Minibinder substitutions against a putative BYS1 domain protein from Botryosphaeriaceae

Target, the putative BYS1 domain protein: MKLIAPLAALAFVSTASAALQGKMINNCKIPVYAKTTRGGSAASAYDSREMVKVPPGGVYYAKVKTVNNAPGVCLNVQPTPDPAWKNVYQVEFAQSDTPGTSDGTASWAWYDLSTVDASPFKNRWRRLEVAGMSKACRVLECAPGRTDCEWPVPEKGEMGDCKSGKDAEIVFTLCRK

Starting binder: MDREKLIRLARRFLLFAVLDGIYSPGTPKEEAREIFVRYVSKVLGPLSEEEVEEAREVFDEVYDELERGR

Co-folded model of the target and the binder:
Amino acid sequence: MKLIAPLAALAFVSTASAALQGKMINNCKIPVYAKTTRGGSAASAYDSREMVKVPPGGVYYAKVKTVNNAPGVCLNVQPTPDPAWKNVYQVEFAQSDTPGTSDGTASWAWYDLSTVDASPFKNRWRRLEVAGMSKACRVLECAPGRTDCEWPVPEKGEMGDCKSGKDAEIVFTLCRK
Amino acid sequence: MDREKLIRLARRFLLFAVLDGIYSPGTPKEEAREIFVRYVSKVLGPLSEEEVEEAREVFDEVYDELERGR
Repeated sequence: MKLIAPLAALAFVSTASAALQGKMINNCKIPVYAKTTRGGSAASAYDSREMVKVPPGGVYYAKVKTVNNAPGVCLNVQPTPDPAWKNVYQVEFAQSDTPGTSDGTASWAWYDLSTVDASPFKNRWRRLEVAGMSKACRVLECAPGRTDCEWPVPEKGEMGDCKSGKDAEIVFTLCRK
Repeated sequence: MDREKLIRLARRFLLFAVLDGIYSPGTPKEEAREIFVRYVSKVLGPLSEEEVEEAREVFDEVYDELERGR
């Protein structure tokens, strides 16, 4: 009876969304330097290690996508080619099931601009948004000199989250054209 | 303490705190719970005993939710 449940329609309900991609657009007049990390266990952790120079007008694409319900991806960006990454800005994004569920749909995006390590771009325009959405998600944006869009060292922070679709992309834009 | 805010902090912690080096991957749940409680008190200020218990409860709920959905 229940073994052959005519639940073909329900199979479509549990289809997972695509993993989230992310990118950084360099609209500054200077080059910046980027790499990708992803948190998690040894099986899912990632460090691109290569420092990629992003010229003025260039775009850096994260080297890996999110893993659902797991520690997120970080676009690591710095203004100088420092191999120690001491002065690094962190654009963080992650994906989960809808809050309150464990349904495997990968339907929720989480994102922030972390200054836990450093804030090298405080004097530049910073914008983090989710592109490819039919319904707008919260934009995290700071004019030069502002920090109220960011997640600083632990006392205060801004984080965005929203229901994500299959075309959602995390887009960080540094400086304005 | 606002429970929804605490849920958001727990999700931030579990999704991003490894990236910040706050705890190591593979840390046992019970240990990660106590690290999270300290994280909350650093972010929001000192917690009462009742707030600590609520933080533990919320952490466990979010942790289990994420683990089941992986």

Every structure and outcome described here came from a computational prediction of the interface, and none was measured in a lab.

The first step was G69→S, near the end of the binder's third helix, where the glycine backbone hydrogen-bonded to the target's N69. Placed in the baseline, at this point the starting design, it shifted predicted binding unfavorably. The serine rested against target N69, but the hydrogen bond was gone. Glycine can adopt backbone angles that other residues find awkward, and that bond may have depended on them.

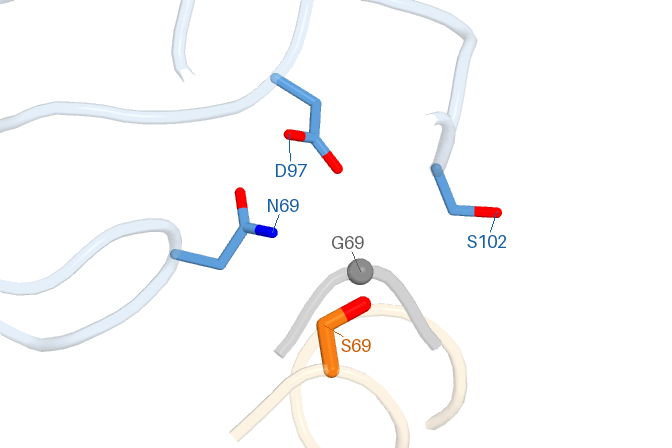
G69→S near target N69, D97 and S102, with the old side chain in gray, the new one in orange and target residues in blue. These views use one predicted model apiece and draw its polar contacts as dashes; the description keeps to bonds found in a majority of the models.

Next came F16→V in the binder's first helix. The phenylalanine lay against target G72, E92, F93, A94, W110 and D112, mostly strand residues. The computed result read as a probable large loss in affinity. The variant could not be placed on the target with confidence. Valine is short and favors helices less, and it probably left empty much of the space the ring had filled.

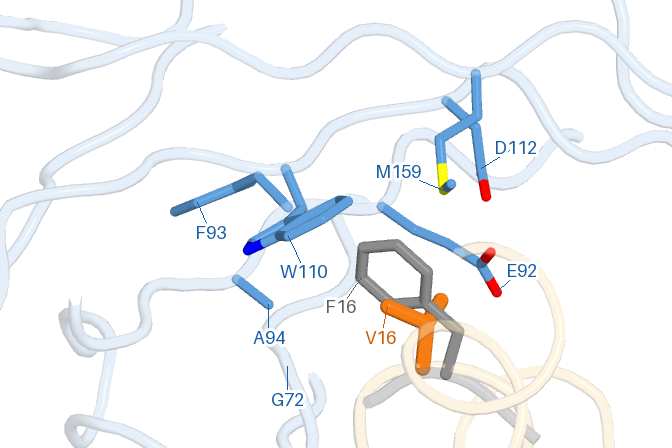
F16→V overlaid on the baseline's pose, with target G72, E92, F93, A94, W110 and D112.

F16→M replaced the same ring, with the same target neighbors. Under this substitution, the modelled interface became much weaker. Again no reliable binding arrangement emerged. Methionine is hydrophobic and reaches farther than valine, so the result suggested that this site needed the broad, rigid face of a ring as well as nonpolar bulk.

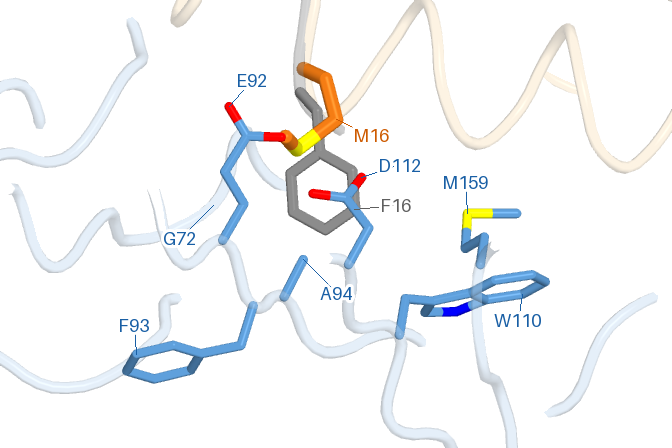
F16→M overlaid on the baseline's pose, with target G72, E92, F93, A94, W110 and D112.

R8→F changed a first-helix arginine that leaned on target M159 and formed a salt bridge with target D161. A look at the prediction showed that binding hardly moved, and the baseline was kept. The phenylalanine gave up the salt bridge, stayed against M159 and reached target W110. The added nonpolar contact may have offset the lost charge pair, or neither may have mattered much.

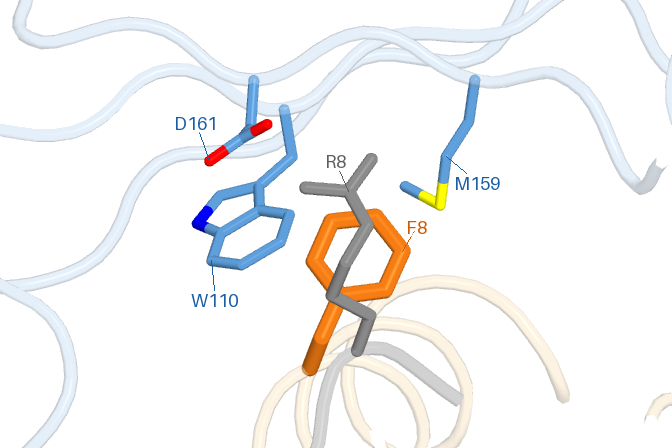
R8→F beside target W110, M159 and D161.

V18→I altered a first-helix valine that touched P71 in a target loop. Benchmarked against the baseline, the variant ranked far higher for predicted binding, and it became the new baseline. The isoleucine still touched only P71. Elsewhere, the backbone of binder L19 gained a hydrogen bond to target Q90, while binder R11 lost one to target S96. The extra carbon may have fitted the proline ring more closely, and isoleucine suits a helix better than valine does, but the contacts alone did not account for so large a gain.

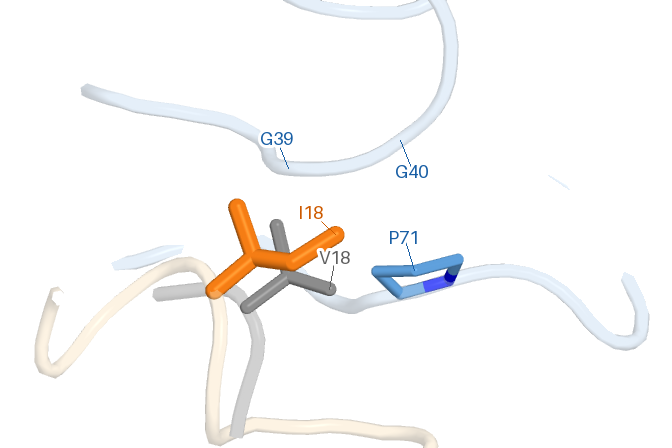
V18→I beside target G39, G40 and P71.

The following step, D20→E, lengthened an acidic residue in the first helix. The aspartate hydrogen-bonded to target S114, touched target V116 and sat close to the like charge of target E92. Introduced into the baseline, the substitution moved predicted binding sharply in the unfavorable direction. The variant had no dependable placement on the target. The longer side chain may have disturbed the fit against S114 and V116 or brought its charge nearer to E92.

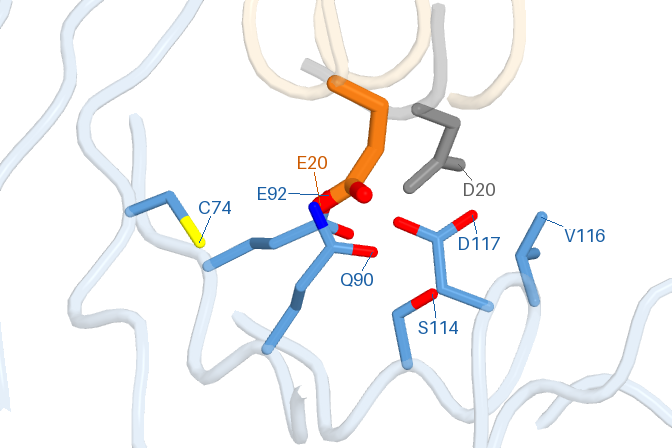
D20→E overlaid on the baseline's pose, with target Q90, E92, S114 and V116.

K5→R exchanged one positive residue for another early in the binder's first helix, where the lysine made no consistent contact with the target. The computed verdict was a probable large drop in affinity. The arginine made no consistent contact either, so the contacts did not explain the result.

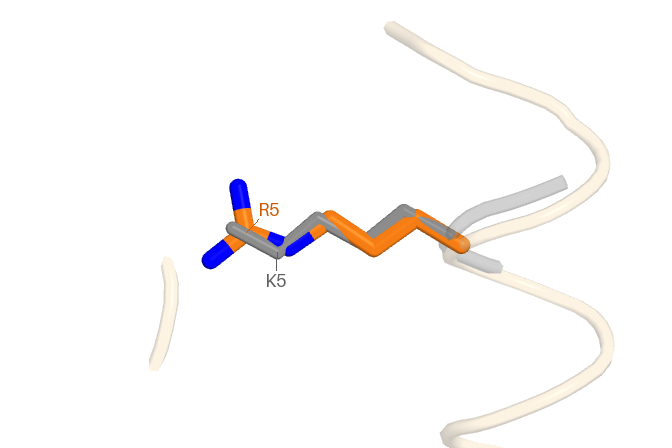
K5→R with the earlier binder overlaid on the variant's pose and no target residue near enough to draw.

F16→H returned to the binder phenylalanine lying on the target surface around E92, A94 and W110. With histidine there, the interface was predicted to be far weaker. No convincing bound arrangement was found. Histidine kept a flat ring, but a smaller and more polar one, which suggested that the site depended on the ring's size and nonpolar character as well as its flatness.

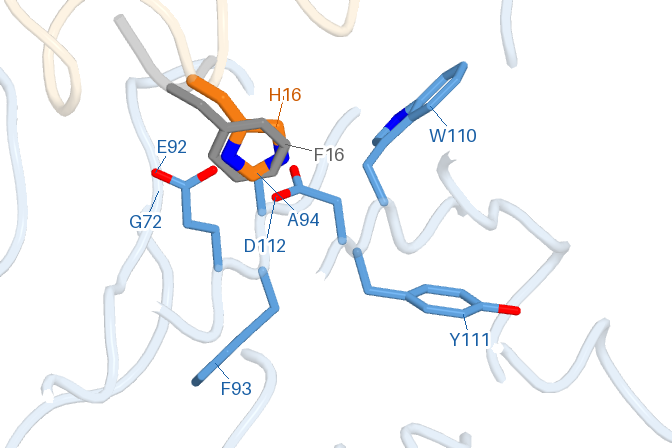
F16→H among target G72, E92, F93, A94, W110, Y111 and D112.

E65→F was made in the binder's third helix. The glutamate lay against target G100 and hydrogen-bonded to the backbones of target G100 and T101, while its own backbone bonded to target S102. On inspection, the substitution severely impaired predicted binding. The phenylalanine only grazed S102, and those hydrogen bonds were lost. The exposed backbone of this target loop probably needed a polar partner, which a phenyl ring could not supply.

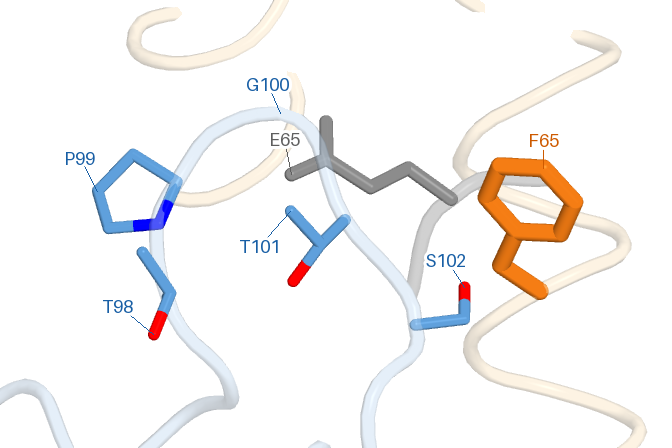
E65→F beside the target loop from T98 to S102.

L66→Q changed the neighboring binder leucine, which rested on target N69. Compared with the baseline, the variant ranked lower for predicted binding. The glutamine kept that contact and added a hydrogen bond to the backbone of N69, and binder V43 came against target W151. However, the backbone hydrogen bonds from binder L19 to target Q90 and from binder E65 to target S102 disappeared. The new bond may have come at the cost of a small shift in how the binder sat.

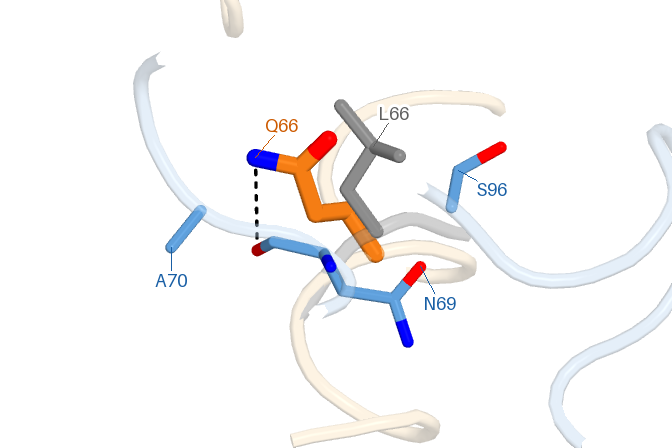
L66→Q beside target N69, A70 and S96.

R11→Y replaced a first-helix arginine that lay against target P99 and W110. In the baseline, it shifted predicted binding favorably, and it was carried forward alongside I18. The tyrosine kept both contacts and hydrogen-bonded to the backbone of target G100. Binder R8 gained a hydrogen bond to the backbone of target M159, binder F16 reached target Y111, and binder Y39 met target W151. Hydrogen bonds from binder D20 to target S114 and from binder E65 to target T101 were lost. Tyrosine probably suited this spot because it offered a ring to the proline and tryptophan and a hydroxyl to the loop backbone.

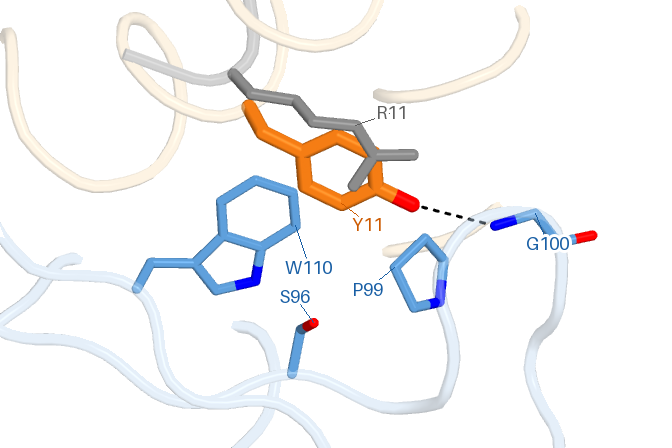
R11→Y beside target S96, P99, G100 and W110.

E65→Q removed the charge from the binder glutamate, which at this stage touched target G100 and hydrogen-bonded to its backbone and to target S102. The prediction read as probably no real difference in affinity, so the glutamate stayed. The glutamine preserved those interactions and also touched target T101. Taken with the phenylalanine result, this suggested that hydrogen bonding and shape mattered more here than negative charge.

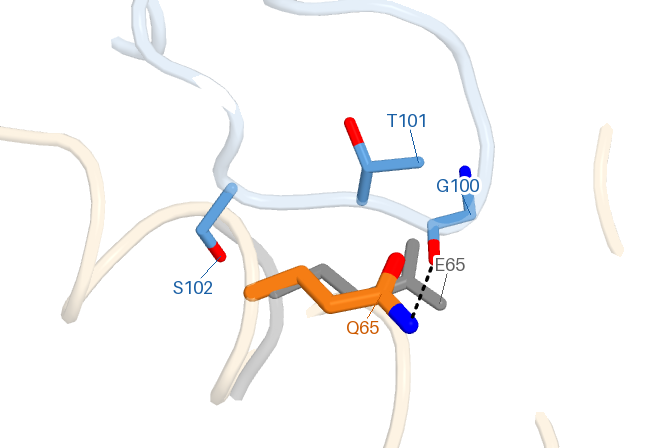
E65→Q beside target G100, T101 and S102.

L15→F enlarged a first-helix leucine that sat against target A94 and W110 and shared a backbone-to-backbone hydrogen bond with target G72. Under this substitution, the modelled interface became stronger, and F15 joined I18 and Y11 in the baseline. The ring kept the leucine's contacts and extended to target N69 and A70, while binder E65 came against target T101. The likely benefit was that a larger, flatter side chain bridged the space between the target's strands and the adjacent loop.

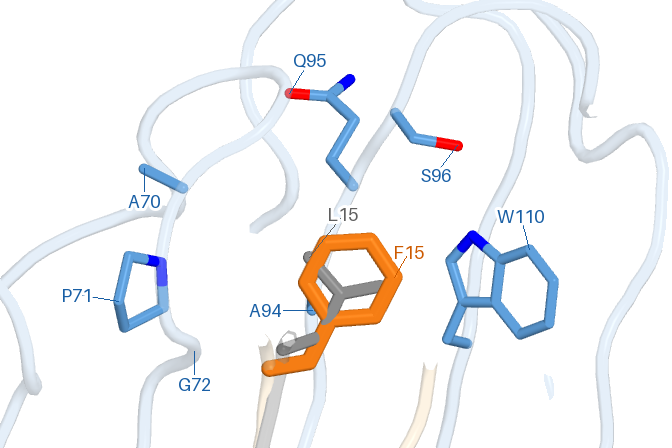
L15→F among target A70, P71, G72, A94 and W110.

F15→I then changed that binder phenylalanine, which spanned target N69, A70, A94 and W110 and held the backbone bond to G72. Examined in the prediction, it impaired binding greatly, and F15 was retained. The isoleucine kept the G72 bond and the contacts with A94 and W110, but no longer reached N69 or A70. Binder F16 also lost touch with target M159, and binder E65 with target T101. Shorter reach probably contributed. Since leucine had also lacked those loop contacts, isoleucine's branching close to the backbone may have been a further handicap.

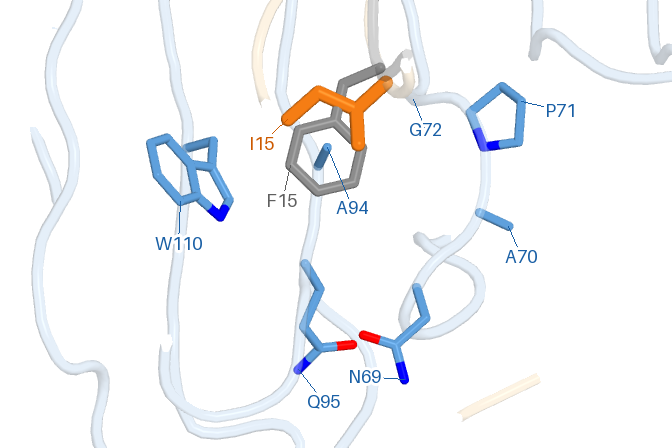
F15→I among target N69, A70, G72, A94 and W110.

F16→Y added a hydroxyl to the binder ring that now touched target G72, E92, F93, A94, W110, Y111, D112 and M159. Measured against the baseline in the prediction, the variant ranked far lower for binding. The tyrosine hydrogen-bonded to the backbones of A94 and W110, but no longer packed against W110, Y111 or M159. Binder I18 and L19 picked up target G39, and L19 lost target G72 and C74. Making room for the hydroxyl seemingly displaced the helix, and the new bonds did not compensate. Together with valine, methionine and histidine, this pointed to a site closely matched to phenylalanine.

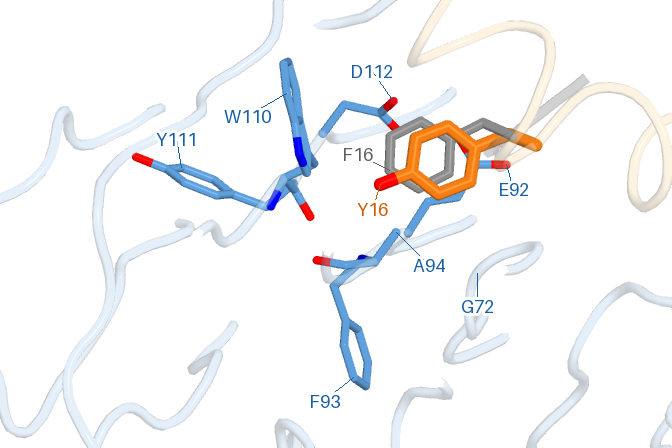
F16→Y among target G72, E92, F93, A94, W110, Y111 and D112.

L19→F enlarged a first-helix leucine that touched target R38, G72, C74 and E92. Placed in the baseline, it left predicted binding about where it was, and it was not carried forward. The phenylalanine kept those contacts, added target T37, G39 and V73, and made a backbone hydrogen bond to target Q90. Meanwhile, binder I18 moved off target P71 and onto G39. The wider coverage may have been cancelled by this displacement of its neighbor.

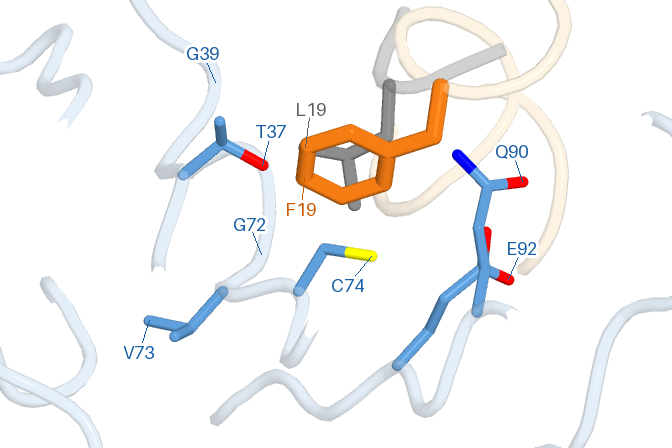
L19→F among target T37, G39, G72, V73, C74, Q90 and E92.

The best design overall carried R11→Y + L15→F + V18→I. It ranked far above the starting binder for predicted binding, and its interface was modelled with confidence.

Final binder: MDREKLIRLAYRFLFFAILDGIYSPGTPKEEAREIFVRYVSKVLGPLSEEEVEEAREVFDEVYDELERGR

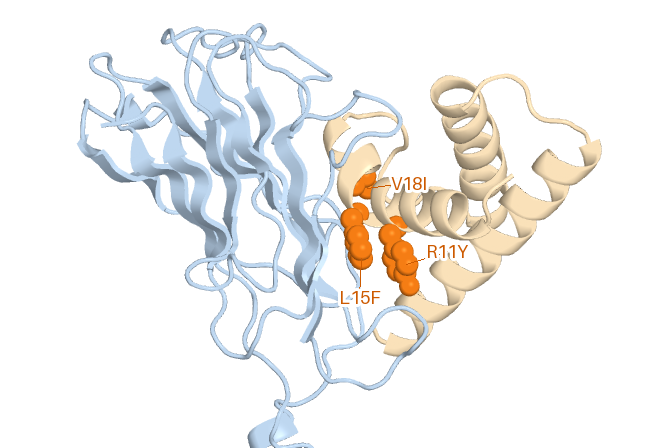
The final complex, with the target in pale blue, the binder in pale orange and the side chains that differ from the start as orange spheres.

For this target, the predictions favored a first helix that laid aromatic and other nonpolar side chains across the strands around A94 and W110 and into the flanking loops. On the binder, position 16 needed phenylalanine, as every replacement tried was far worse. Position 15 did best with phenylalanine reaching target N69 and A70, position 11 with tyrosine against target P99, G100 and W110, and position 18 with isoleucine on target P71. Position 19 accepted leucine or phenylalanine, and position 8 arginine or phenylalanine. Binder R12, which paired with target D112 and lay against W151 and M159, was never varied.

In the binder's third helix, the predictions favored glutamate or glutamine at position 65 to bond with the target loop around G100, and leucine at 66 and glycine at 69 beside target N69. The changes to avoid were smaller or more polar side chains at 16, isoleucine at 15, phenylalanine at 65, glutamine at 66, serine at 69, glutamate in place of D20 and, for reasons the contacts left unclear, arginine in place of K5. An added hydrogen bond or a wider contact did not improve predicted binding when neighboring binder residues lost their own hold on the target.